The target is a LuxR C-terminal-related transcriptional regulator from Streptosporangiales.

Target sequence: MNNRPTVAVVDRCSLYAQSVAAWLRQLGLAATGHHDVSDGVDWNGYDVVVMNVAYPGSAGLVARLAASGGPATIVVGSGERHESVVRCLQAGAAGFVSATESIDSLAAAITETARRGSLGGRRLTSRQTQVLALIAAGRSNREIAVRLGIRLHTVKNHVHAILEKLEAGSRAEAAARFVGAAGLARTAAWSHR

Starting binder sequence: MYDWLIDFLKRVEKRVFLNKKAIKEIKKLIKKIENGDTSEFEGMSPDEIEYKALTEILKKFFS

Predicted structure:
């Protein structure tokens, strides 16, 4: 059984992404560098995403991964980009590491983040991700049941599990957080046009 | 009522890995809220309150 955390390193600078991934591999992590995620990445292959806060649309990516039950995200940043770090934390990032930290410190943060995700069962299932998106679109549980071809009480069970995994106190809170995260992602995209 | 904010801050505390200054600021803010010192949040949406709180925490992190 391989217990080695799988890590995506996301940075627009290919040399940086590949170099950080190589160092993490020397420390025993299964790390892969990604300088461009626009063509889609199979995020389910990863336990943790390490992402430079400067990556275009970073808060939006964090929001999508958090909302879909994807890998936990650690954001790397500096004080110059503190607003972007705040937006990533609001979007559901699992944590952040200063850009001035050592690779050993980053590896330790990755390992702890992967451990917490494994123990907590925090990932939404693919079905739960679909349900959350429909909640955020304003669909009732009955509409969700019809649209997904499942029974109403199954939807209710999914909603309960989603609220628990997101630590949301209500359906409305979960929807507001999902919509708010999508708004931040669109705002960040505008800033880079 | 701001119990949801205390819960949010406790989750952030568990996420912040490497900086005791930020953790101390989180604990200070939680205590402030527990003592009823919340007038600065009046009229703000939950998103605005989270942004304000996280900004103060990160200022300590990067200080």
């Amino acid at each position: 059984m391989n217990n080695r955390p799988t890590v995506a390193v996301v940075d627009r600078c290919s040399l940086y992404a590949q170099s950080v991934a190589a160092w993490l591999r020397q420390l025993g992590l299964a790390a892969t560098g990604h300088h461009d995620v626009s063509d889609g990445v199979d995020w389910n292959g990863y336990d943790v995403v390490v992402m430079n806060v400067a990556y275009p649309g970073s808060a939006g990516l964090v929001a999508r991964l958090a909302a879909s039950g994807g890998p936990a995200t650690i954001v790397v940043g500096s004080g110059e980009r503190h607003e972007s770090v705040v937006r990533c934390l609001q979007a559901g990032a699992a944590g952040f590491v200063s850009a001035t930290e050592s690779i050993d410190s980053l590896a330790a943060a990755i390992t702890e983040t992967a451990r917490r995700g494994s123990l907590g069962g925090r990932r939404l299932t693919s079905r739960q991700t679909q349900v959350l998106a429909l909640i955020a679109a304003g669909r009732s549980n009955r509409e969700i049941a019809v649209r997904l071809g499942i029974r109403l009480h199954t939807v209710k069970n999914h909603v309960h599990a989603i609220l628990e995994k997101l630590e949301a106190g209500s359906r409305a809170e979960a929807a507001a957080r999902f919509v708010g995260a999508a708004g931040l992602a669109r705002t960040a995209a505008w800033s880079h046009r | 009522m701001y119990d949801w904010l205390i819960d949010f801050l406790k989750r952030v505390e568990k996420r912040v890995f490497l900086n005791k200054k930020a953790i101390k600021e989180i604990k200070k803010l939680i205590k402030k809220i527990e003592n009823g010192d919340t007038s600065e949040f009046e009229g703000m949406s939950p998103d605005e309150i989270e942004y304000k709180a996280l900004t103060e925490i990160l200022k300590k992190f990067f200080s």

All structures and binding effects described here are computed, and none has been measured.

## Round 1: V16L, L18S

Our model estimates that V16L with L18S leaves binding essentially unchanged. In the binder's loop, L16 packs against target F96, which valine only grazes, while the small, polar S18 gives up leucine's contacts with target V97 and E101. These and nearby shifts may offset one another, and neither mutation is kept.

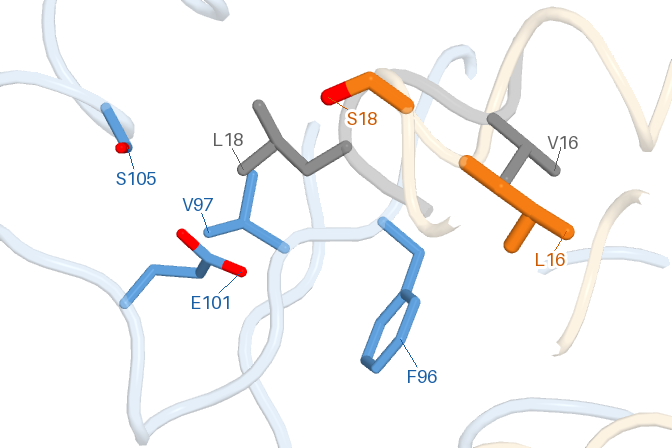
V16L and L18S with target F96, V97 and E101, showing old side chains in gray, new ones in orange and target residues in blue. Dashes in these pictures mark polar contacts in a single prediction; the text goes by what most predictions agree on, which may be fewer bonds.

## Round 2: R15K, D47N, L58D, F62K

The R15K/D47N/L58D/F62K variant looks, by prediction, like a worse binder than the parent sequence, and cannot be placed reliably on the target. In the parent, L58 and F62 both pack against target F96, so charges here plausibly disrupt a nonpolar contact. D47N also removes the charge that pairs with target R87.

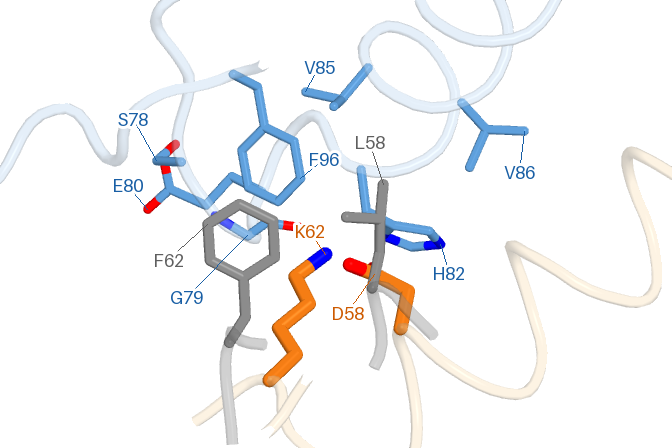
L58D and F62K, overlaid on the parent's pose, with target G79, V85, V86 and F96.

## Round 3: V16F

Built from the parent sequence, the V16F variant is predicted to bind neither more strongly nor more weakly. The larger ring reaches target L89 and F96, but binder L58 loses its own contact with L89. Extra bulk seems to redistribute packing without net benefit, and the parent stands.

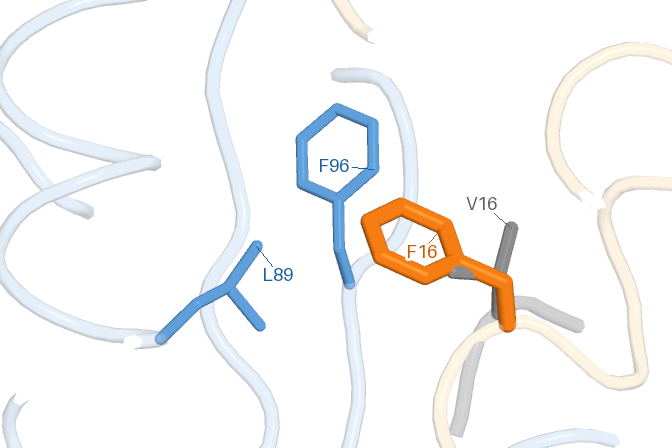
V16F with target L89 and F96.

## Round 4: R11E, R15K, Y51F, L58K

Following R11E, R15K, Y51F and L58K, the complex shows severely impaired predicted binding, with no dependable pose. Y51F removes the hydroxyl that can hydrogen-bond to target E83, and L58K brings charge to the nonpolar patch of target V85, V86, L89 and F96. Lysine at 15 may also replace arginine poorly against the backbone of target A93, but the effects cannot be separated.

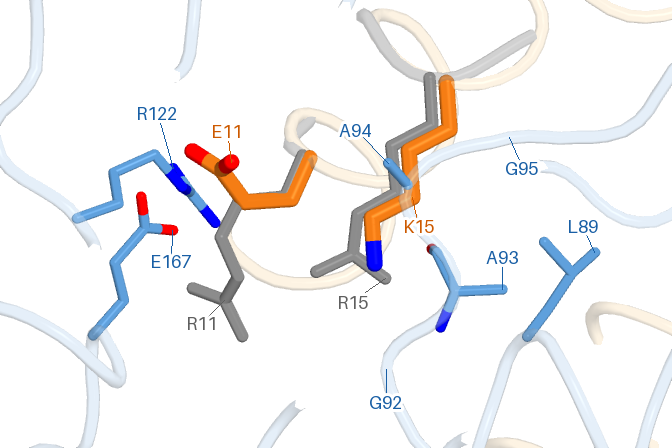
R15K and R11E, overlaid on the parent's pose, with target A93, A94 and E167.

## Round 5: R11Q, K14Y, L54E, F61M

Our model estimates that R11Q, K14Y, L54E and F61M together diminish binding, and the variant's position is uncertain. L54E is a plausible cause, since it puts a carboxylate where leucine lies against target V86, L89 and Q90. By comparison, binder R11 scarcely reaches the target, and K14 bonds to target R116 through its backbone.

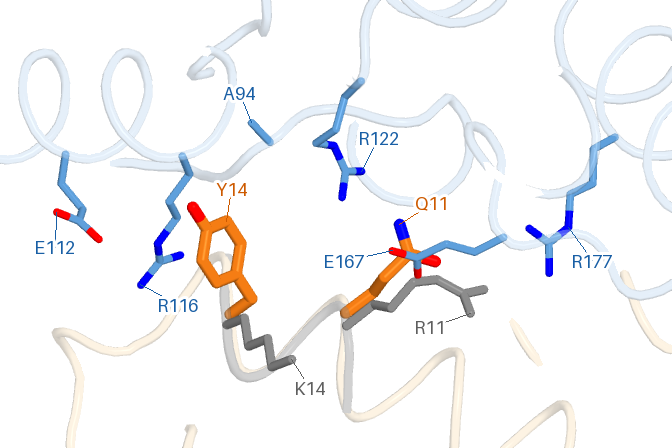
K14Y and R11Q, overlaid on the parent's pose, with target R116 and E167.

## Round 6: R15H, F17Q, D47Q, F61V

The R15H/F17Q/D47Q/F61V variant looks like a far worse binder than the parent sequence in the prediction, which finds no convincing arrangement. Neutral glutamine cannot reproduce D47's salt bridge with target R87, and histidine may be too short to mimic R15 at target A93. Either could contribute, although neither is tested alone.

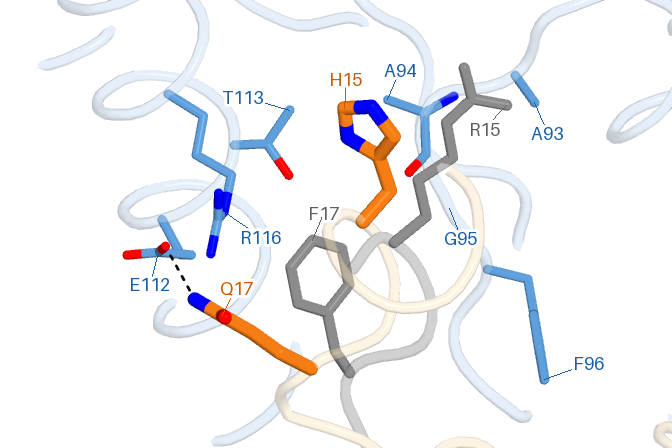
R15H and F17Q with target A93, A94, E112 and R116.

## Round 7: F17L, Y51K, L54P, F61S

Made from the parent sequence, the F17L/Y51K/L54P/F61S variant is predicted to be much the weaker binder and has no well-defined pose. Proline at 54 probably distorts the binder's third helix, which supplies most of the contacts. Y51K also replaces a ring resting on target E83, V86 and R87 with a flexible, positively charged chain.

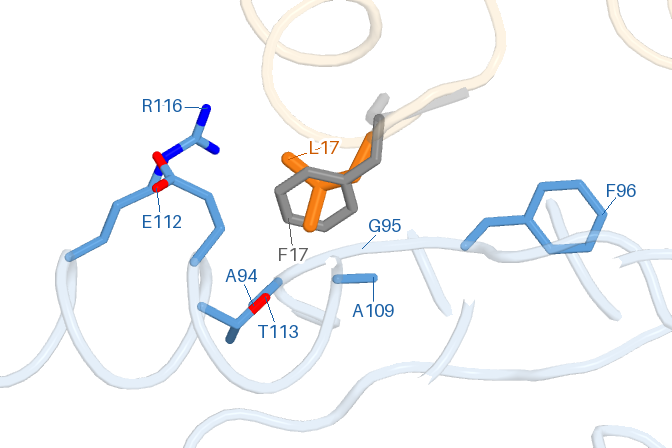
F17L with target A94, F96, E112 and R116.

## Round 8: K14D

Following K14D, the complex shows about the same predicted binding. Aspartate keeps the backbone hydrogen bond to target R116 and adds a salt bridge with it, while binder R15 and F61 each lose a packing contact. The new charge pair may gain little over interacting with water, and the mutation is not retained.

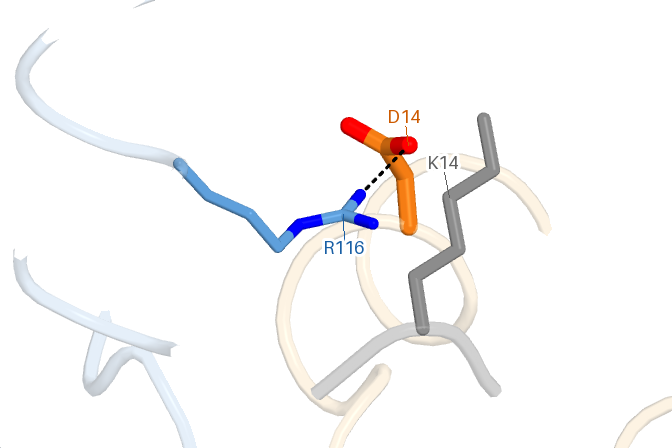
K14D with target R116.

## Round 9: V16N, F17R, E50N, F61L

Our model estimates that V16N, F17R, E50N and F61L sharply diminish binding, leaving the binder's placement unresolved. In the parent, E50 packs against target Q90, which the shorter asparagine may not reach, and F17R introduces a positive charge near target R116. Because V16 and F17 make only glancing contacts, the size of the loss is hard to explain.

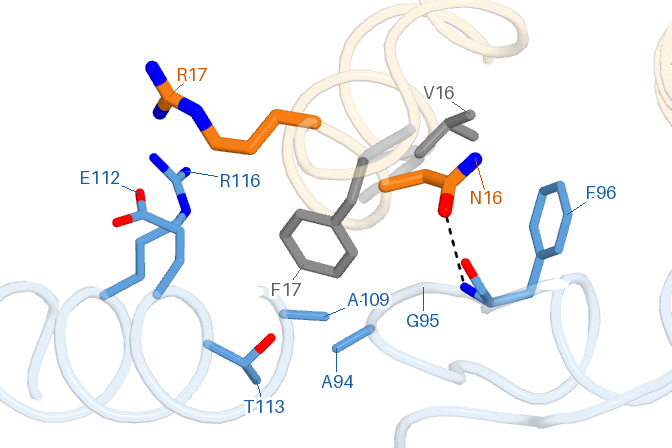
V16N and F17R with target F96, E112 and R116.

## Round 10: L18N, E50K, F61Y, F62R

The L18N/E50K/F61Y/F62R variant looks like a much poorer binder than the parent sequence, with no trustworthy pose predicted. F62R substitutes a charged group for the ring that packs against target S78, G79 and F96, and E50K reverses the charge beside target Q90. Both are plausible liabilities, though the other two mutations may contribute.

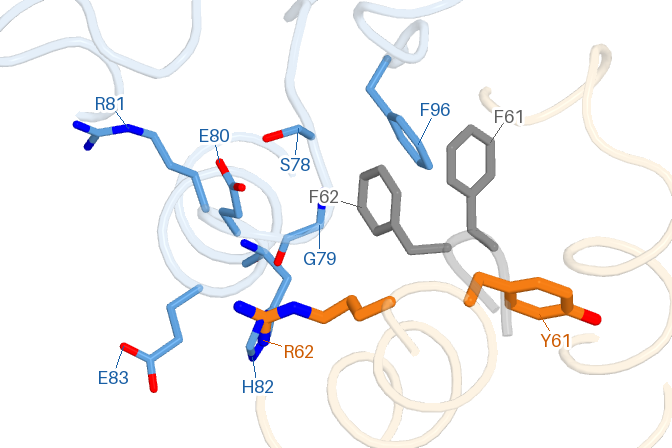
F62R and F61Y, overlaid on the parent's pose, with target S78, G79 and F96.

## Round 11: F17N, N19S, T55Y, F61E

Built from the parent sequence, the F17N/N19S/T55Y/F61E variant is predicted to be by far the stronger binder, and becomes the new parent. Where F17 only brushes the target, N17 forms a backbone-to-backbone hydrogen bond with target A94 and packs against E112. Y55 rests on target H82, which threonine hardly reaches. Position 19 still has no steady contact, and E61 gives up most of phenylalanine's packing.

Elsewhere, binder R15 gains a salt bridge with target E167, and F62 takes over target V85 and V86 from L58. The binder seems to settle into a better fit, but no single mutation can be credited.

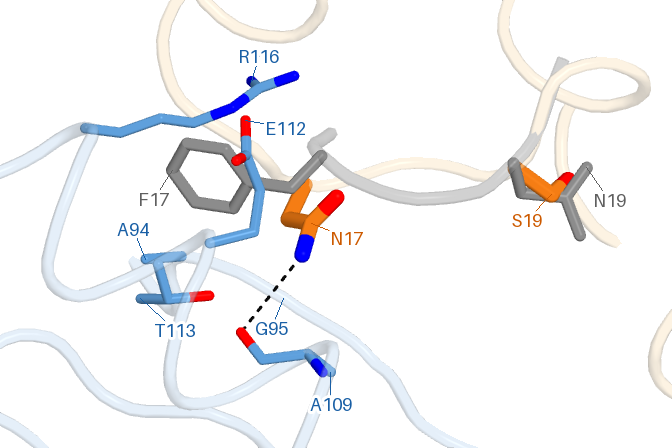
F17N and N19S, with the old binder overlaid on the new pose, beside target A94, E112 and R116.

## Round 12: E13L, E50M

Following E13L and E50M, the complex shows greatly impaired predicted binding and an uncertain geometry. Binder E50 hydrogen-bonds to target Q90 in the parent, a role methionine fills poorly. E13 only skims target R116, though losing its negative charge may also matter.

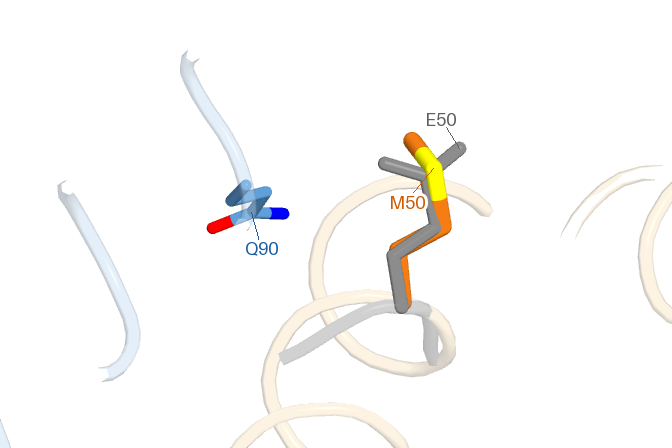
E50M, overlaid on the parent's pose, with target Q90.

## Round 13: N17D, E61N

Our model estimates that N17D with E61N greatly diminishes binding, and it cannot settle on a pose. Binder N17 packs against target E112, so the similarly shaped but negative aspartate may be repelled, disturbing the backbone bond to target A94. E61 has little contact to lose, but its replacement cannot be excluded as a cause.

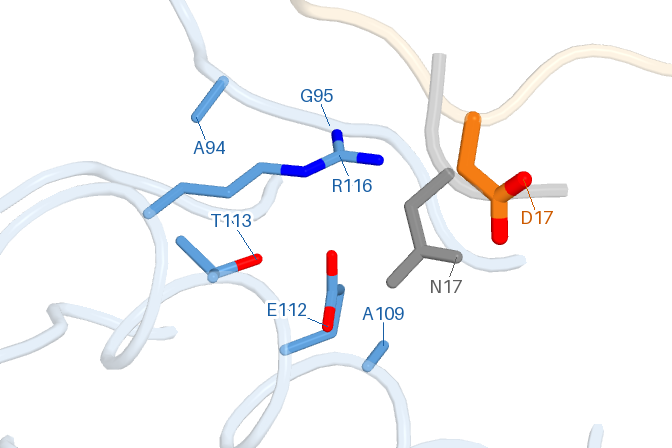
N17D with target A94, E112 and R116.

## Round 14: M1S, P46E

The M1S/P46E variant looks, by prediction, like a better binder than the parent sequence, and both mutations are carried forward. Neither the binder's first residue nor position 46, in its third helix, touches the target steadily before or after. The contacts therefore do not explain the gain.

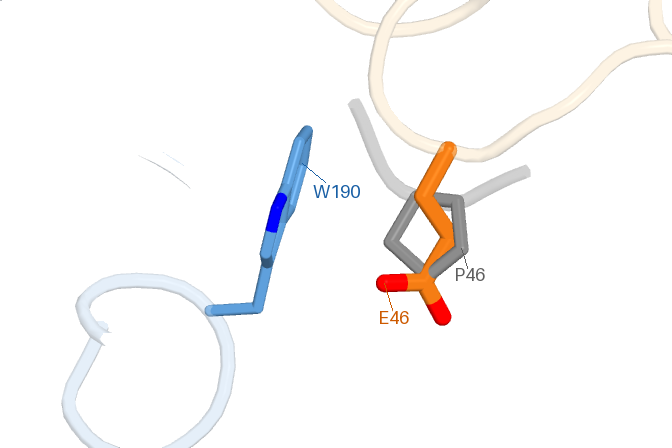
P46E with target W190.

## Round 15: L58F

Made from the parent sequence, the L58F variant is predicted to be the stronger binder and replaces it. In this background L58 only grazes target L89, whereas phenylalanine packs against it. The larger nonpolar side chain probably fills a gap, consistent with the poorer predictions for variants carrying aspartate or lysine here.

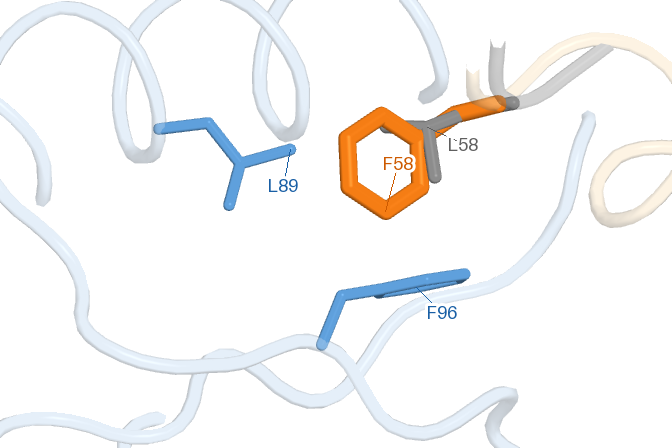
L58F with target L89 and F96.

## Round 16: N17D, S19N

Following N17D and S19N, the complex shows severely impaired predicted binding, and the binder cannot be positioned with confidence. Parent N17 bonds to the backbone of target A94 and packs against E112 and R116. S19N merely restores a starting residue that made no steady contact, so aspartate beside target E112 is again the likelier cause, although it is never tested alone.

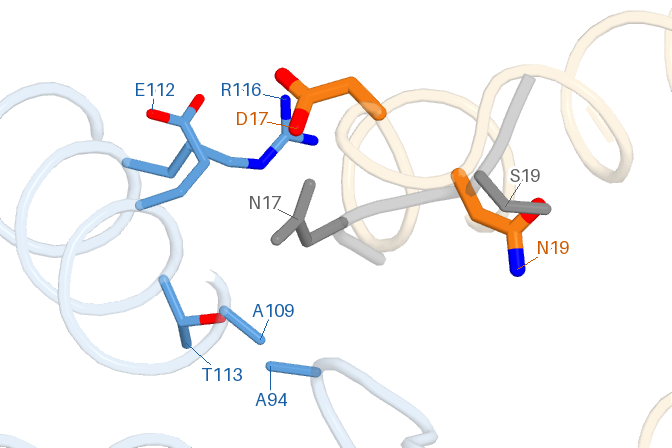
N17D and S19N, overlaid on the parent's pose, with target A94, E112 and R116.

## Final design

The best design comes from round 15 and carries M1S, F17N, N19S, P46E, T55Y, L58F and F61E. It is predicted to bind far better than the starting design, with a confidently modelled interface.

Final sequence: SYDWLIDFLKRVEKRVNLSKKAIKEIKKLIKKIENGDTSEFEGMSEDEIEYKALYEIFKKEFS

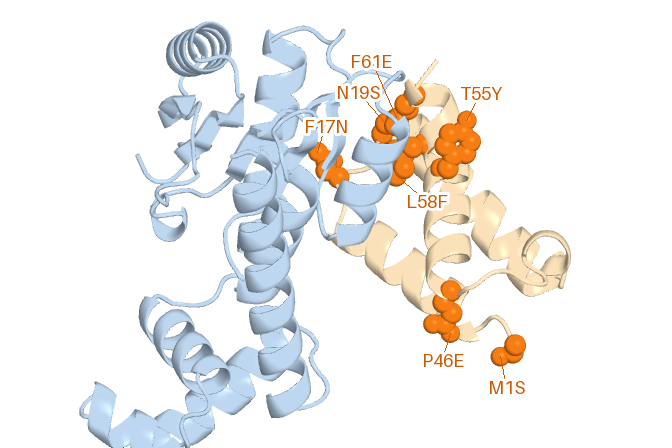
The final complex, with the target in pale blue, the binder in pale orange and side chains that differ from the start as orange spheres.

The predictions favor a third helix that presents large nonpolar or aromatic side chains to the target: Y51 on target E83, V86 and R87, L54 on V86, L89 and Q90, Y55 on H82, F58 on L89, and F62 on G79, H82, V85, V86 and F96. Of these, only F58 is supported by a single mutation. Acidic residues complete this face, with binder D47 pairing with target R87, and both D47 and E50 hydrogen-bonding to target Q90.

The second anchor spans binder positions 13 to 17 and relies largely on backbone hydrogen bonds. Binder E13, K14 and V16 engage target R116 through their backbones, while R15 bonds to the backbone of target L89, G92 and A93, and N17 to that of A94. The predictions favor arginine at 15 and neutral asparagine at 17. Extra bulk at 16 or a salt bridge from 14 brings no clear gain in the starting design, and position 61 does not require an aromatic ring.

The changes to avoid, all inferred from combined mutations, are charges at binder positions 54, 58 and 62, proline within the third helix, replacement of R15, D47, E50 or Y51, and aspartate at 17 beside target E112.